A tyrosine on a strand, just ahead of a glycine-rich tail, is the landmark of this site on the B-block binding subunit of TFIIIC domain-containing protein. Around it lie leucines, lysines and arginines.

The target sequence: MVVFGVSKGCLKVLKVLSSSRANGTTQKEIIAATGLSVRSVKYALKTLVLRRLIWEIFLMDDLRCKMYLYGGKNGDK

The starting nanobody: QVQLVESGGGLVQAGASLRLSCAASGSISSDDIFEMGWYRQAPGKQRELVAAIISLNGNTNYADSVKGRFTISRDRAKNMVYLQMNSLKPEDTAVYYCNFLYDGGGELVESWGQGTQVTVSS

Numbering runs sequentially along each chain, without an antibody scheme. All structures and outcomes here come from computational prediction and scoring of the interface, and none has been confirmed by experiment.

At the start, binder F34 in CDR1 rests against target L11, L14 and Y70, while CDR2 covers Y70 and G71. Binder E35 and E110 form salt bridges with target R51, as binder D103 does with target K15.

The first candidate, L56→A + D103→E, has lower predicted affinity than the start. Alanine still touches target Y70, and the longer glutamate in CDR3 keeps the salt bridge to target K15 but stops packing against it. Either small change could be responsible.

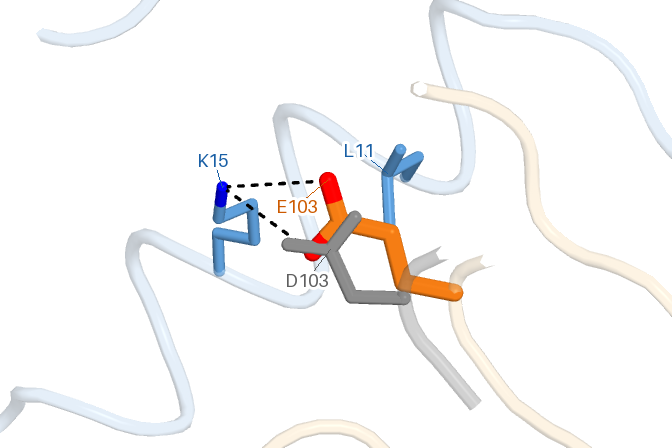
D103→E beside target L11 and K15, with the old side chain gray, the new one orange and target residues blue. Dashes in these pictures mark polar contacts in a single prediction; the text counts only contacts that most of the models share.

With I54→Y + S55→H + N59→T, all in CDR2, computed binding goes up, making this the running best. Tyrosine keeps isoleucine's contacts with target Y70 and G71, adds L53 and G72, and hydrogen-bonds to the R52 backbone. Binder H55 gains a backbone hydrogen bond to target Y70, and position 59 moves its bond from target G71 to G72. A long ring with a polar tip plausibly suits this mix of hydrophobic surface and exposed backbone, though the three mutations share the credit.

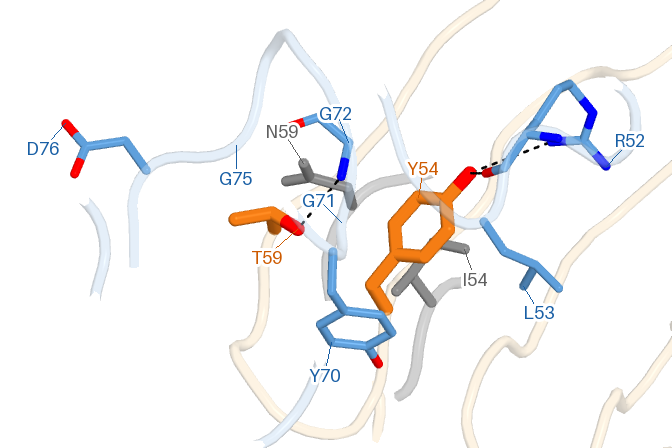
I54→Y and N59→T with target R52, L53 and Y70 to G72.

F34→W + E110→L is predicted to impair binding severely. No reliable pose emerges, so only the old contacts offer clues. Tryptophan may be too bulky for phenylalanine's place among target L11, L14, K15, S18 and Y70, and leucine cannot replace the salt bridge to target R51.

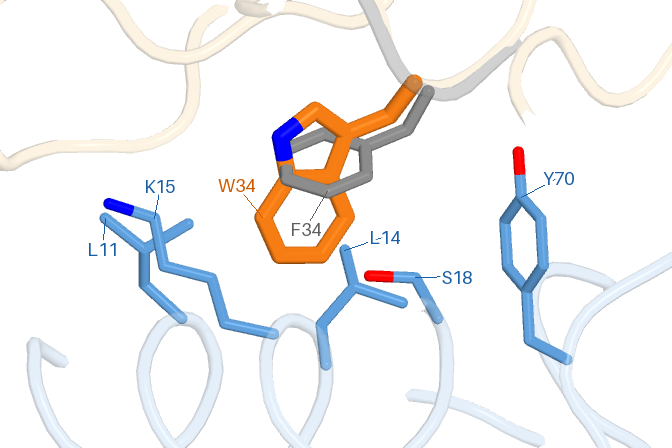
F34→W laid onto the earlier pose, among target L11, L14, K15, S18 and Y70.

T60→E + N61→S leaves computed binding about the same and is not kept. This end of CDR2 gives up hydrogen bonds to the backbone of target K73 and N74. In exchange, binder E60 meets target K77 and binder K67 pairs with target D76, apparently an even trade.

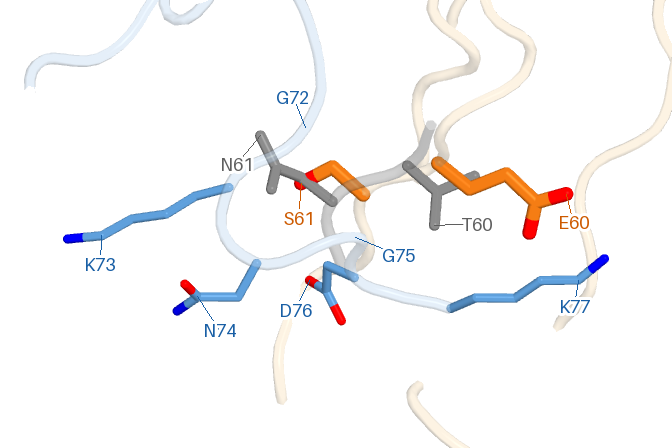
T60→E and N61→S along target G72 to K77.

Predicted affinity is much lower for G58→A + D103→E + L108→N. The leucine lay against target V6 and L14, whereas asparagine finds no stable partner, and the pose shifts. Position 58 has no lasting contact either way, and glutamate retains the bridge to target K15, so the lost hydrophobic contact is my main suspect.

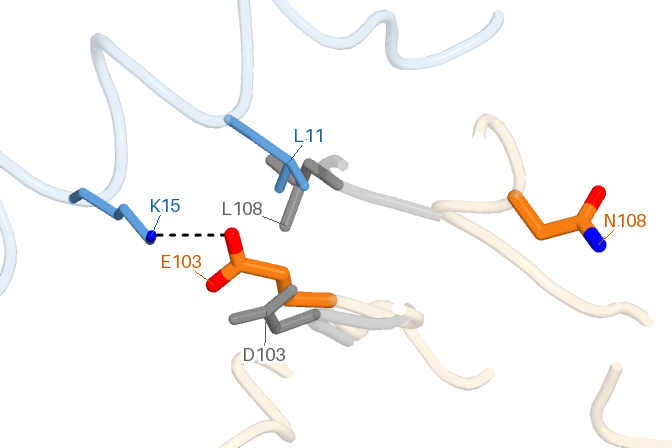
L108→N and D103→E near target L11 and K15, with the old binder laid onto the new pose.

L56→Y + N57→R + D103→I is inferior by the score. Both CDR2 residues lose their hydrogen bonds to target Y70 as the binder repositions, tyrosine going to target S18 and S19 and arginine to D76. Isoleucine touches target L11 and K15 but has no charge to offer the lysine. The new contacts seem not to repay the old.

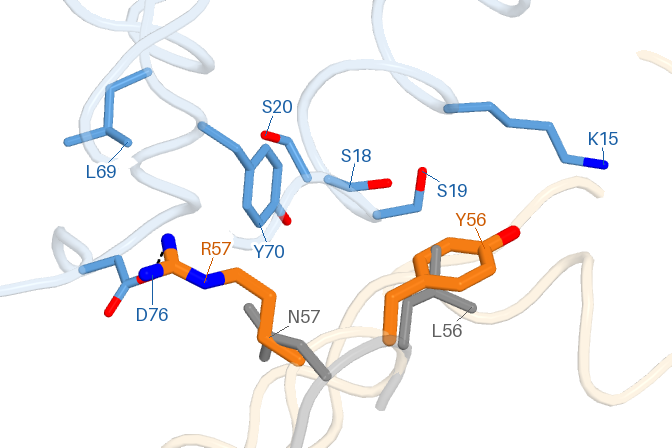
N57→R and L56→Y with target S18, S19, Y70 and D76, the old binder laid onto the new pose.

Computed binding goes down sharply with Y54→I + L56→A. Isoleucine reaches only target Y70, giving up tyrosine's wider contacts and its bond to the R52 backbone. Binder positions 55, 56 and 57 all lose their hydrogen bonds to target Y70, suggesting that the smaller side chains leave the whole loop less well seated.

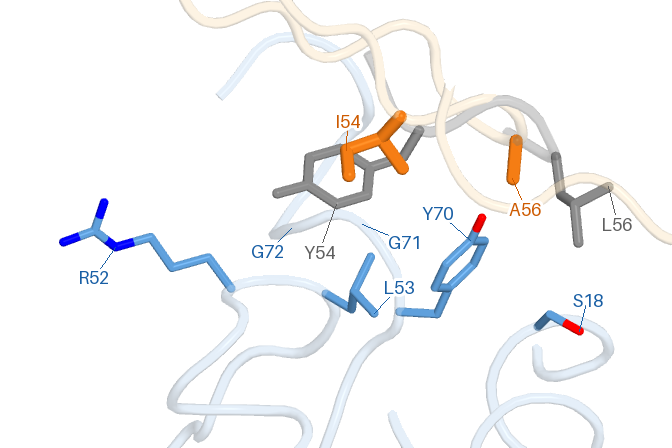
Y54→I and L56→A facing target R52, L53 and Y70 to G72.

T59→I + D103→H + L108→I is far inferior by the score. Without a hydroxyl, position 59 loses its bond to the target G72 backbone, and histidine drops the salt bridge to target K15. Binder I108 finds target V6, R51 and L53 in an altered pose, but binder F34 and Y54 both shed contacts.

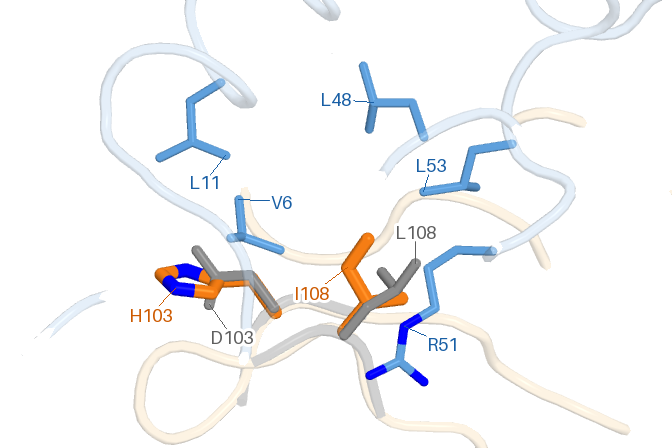
L108→I and D103→H with target V6, L11, R51 and L53, the old binder laid onto the new pose.

For Y54→I + L56→S, predicted affinity is far lower. The binder cannot be placed with confidence, so its new contacts are unknown. Removing both the ring that spans target L53 and G72 and the leucine against target Y70 probably takes away much of CDR2's support.

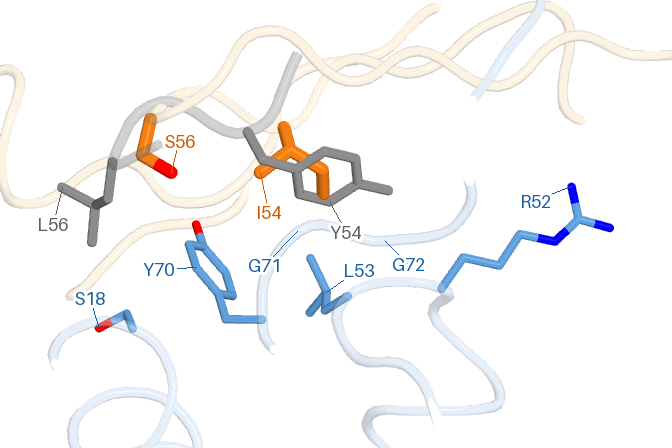
Y54→I and L56→S with target S18, R52, L53 and Y70 to G72.

E35→L + Y54→V sends computed binding steeply down, again without a trustworthy pose. Both original residues touch target L53. Valine lacks tyrosine's reach and hydroxyl, and leucine removes an acid near target R51; either could matter.

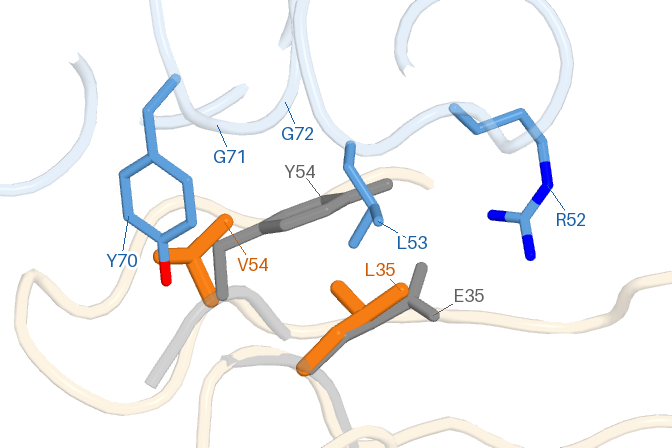
Y54→V and E35→L laid onto the earlier pose, by target R52, L53 and Y70 to G72.

E107→L + S111→N, in CDR3, is predicted to improve binding and is carried forward. Asparagine settles against target M1, where serine had no regular partner. Leucine only grazes target V6, K8 and L11, much as glutamate grazed L11, so the contacts explain the gain only in part.

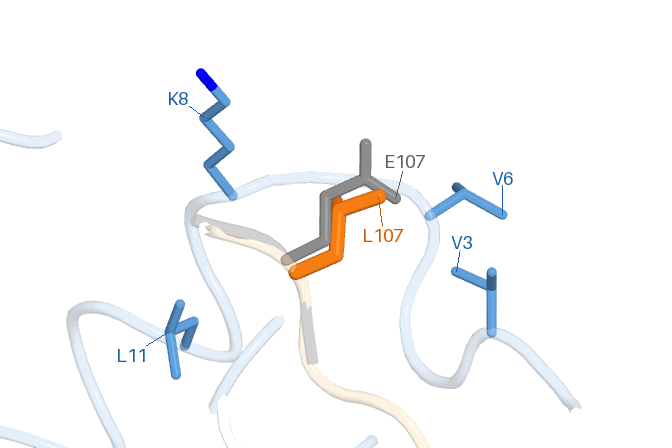
E107→L near target V3, V6, K8 and L11.

Predicted affinity is higher with L56→M + T60→Y + L101→A, which becomes the running best. Flexible methionine preserves the contacts with target Y70 and extends to S18. Where threonine now only brushed the tail, binder Y60 lies against target N74 and G75 and pairs its backbone with K73 and N74. Alanine exchanges target R51 and L53 for F4, while binder L108 gains a backbone bond to target G5 and binder N99 bonds to target R51. The smaller residue may let CDR3 approach the target's first strand, but no candidate tests it alone.

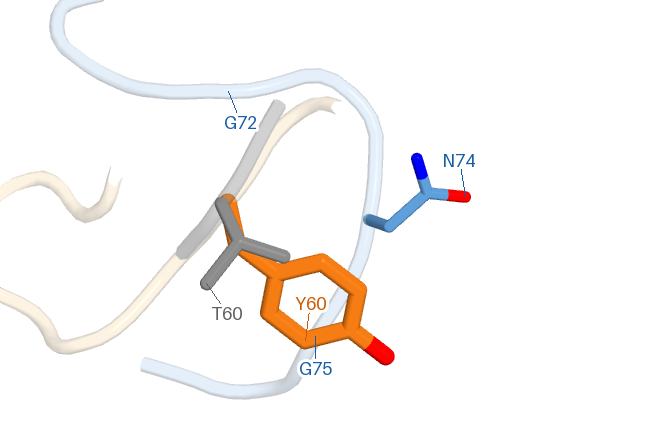
T60→Y beside target G72, N74 and G75.

T59→N + Y60→T restores two starting residues, and computed binding goes down. Asparagine touches target G75 instead of bonding to G72, and threonine makes no lasting contact. The hold on the tail appears to loosen.

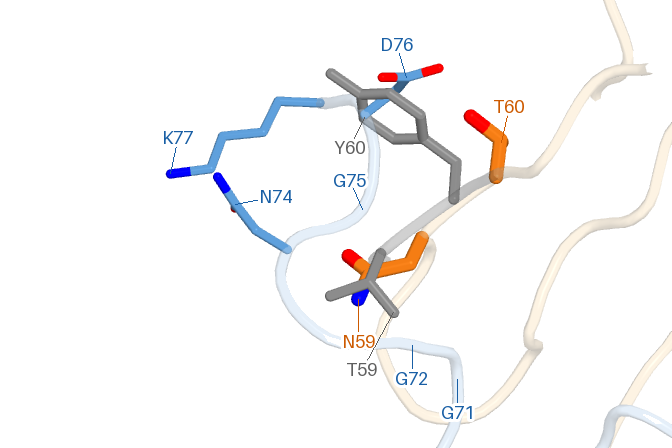
T59→N and Y60→T along target G71, G72 and N74 to K77.

Y54→W + N57→L + N99→Y is inferior to the running best by the score. Tryptophan keeps the bond to the target R52 backbone but loses L53. The two asparagines' hydrogen bonds, to the target Y70 backbone and to R51, also go, as does binder E35's salt bridge. The cost may therefore lie in polar contacts as much as in the larger ring.

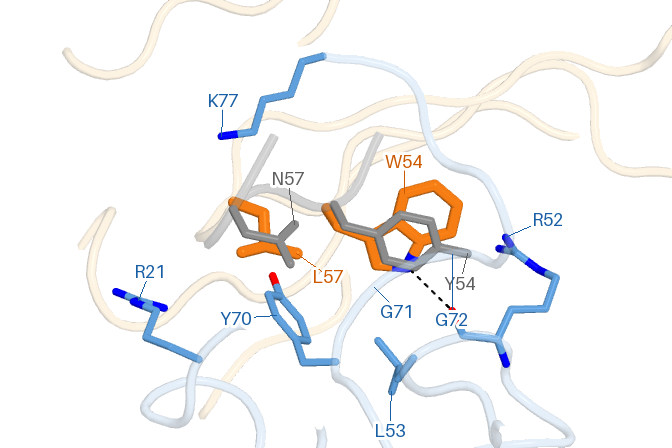
Y54→W and N57→L with target R52, L53 and Y70 to G72.

N57→D + N99→Q + V109→T is predicted to impair binding. Aspartate gains a salt bridge to target K77 but loses the bond to Y70's backbone. Glutamine lets go of target R51, and threonine, more polar than valine, leaves target M1 and V3. Even conservative changes seem able to disturb this fit.

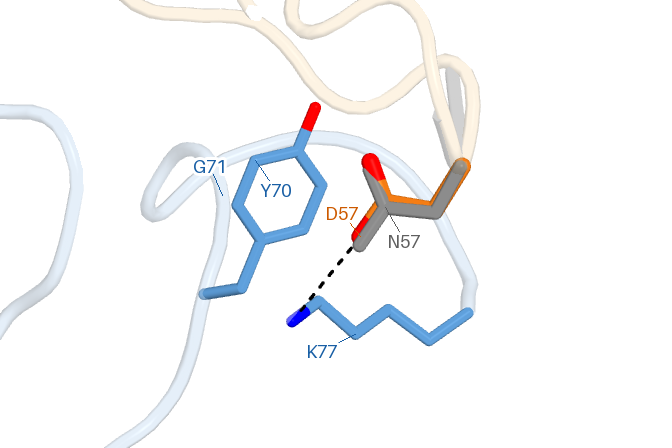
N57→D with target Y70, G71 and K77.

With M56→K + Y60→E + Y102→I, predicted affinity is much lower, and no dependable pose is found. Charges replace side chains that rested on target S18, Y70, N74 and G75, while binder Y102 had only skimmed target M1. Glutamate at 60 was tolerated earlier in another setting, so its charge alone is a doubtful explanation.

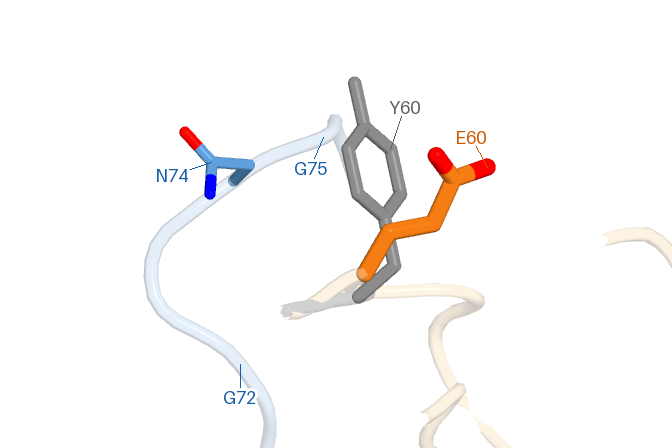
Y60→E laid onto the earlier pose, beside target G72, N74 and G75.

The best design overall carries I54→Y + S55→H + L56→M + N59→T + T60→Y + L101→A + E107→L + S111→N. Its predicted affinity is far higher than the start's, and its interface is modelled with confidence.

Its sequence: QVQLVESGGGLVQAGASLRLSCAASGSISSDDIFEMGWYRQAPGKQRELVAAIYHMNGTYNYADSVKGRFTISRDRAKNMVYLQMNSLKPEDTAVYYCNFAYDGGGLLVENWGQGTQVTVSS

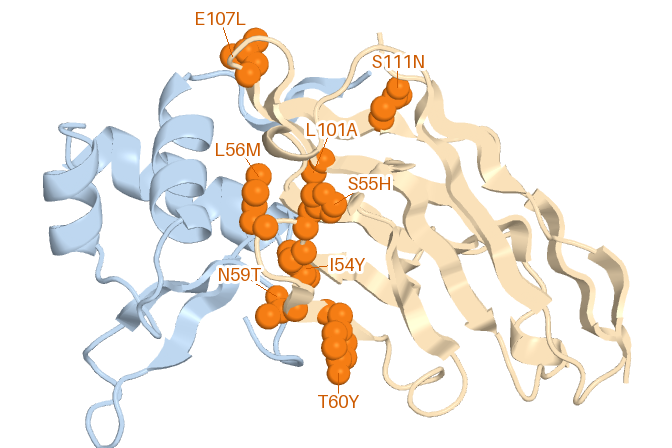
The final complex, target pale blue and binder pale orange, with side chains that differ from the start as orange spheres.

The predictions favor a binder that follows the target's exposed backbone in two places, although mutations always came in groups and single-position preferences remain inferences. Along target Y70 and the tail, CDR2 does best with tyrosine at 54 and 60, histidine at 55, methionine at 56, and small hydrogen-bonding residues at 57 and 59. Along target M1 to G5, CDR3 pairs backbone to backbone, with a small residue at 101, hydrophobic ones at 107 to 109 and asparagine at 111.

Between these, the predictions favor binder F34 against the target's helical leucines, aspartate at 103 for target K15, and binder E35, N99 and E110 around target R51. They argue against a short aliphatic residue at 54, extra bulk at 34, a polar residue at 108, removing those acids, or trading hydrogen bonds to target Y70 for salt bridges at the tail's end.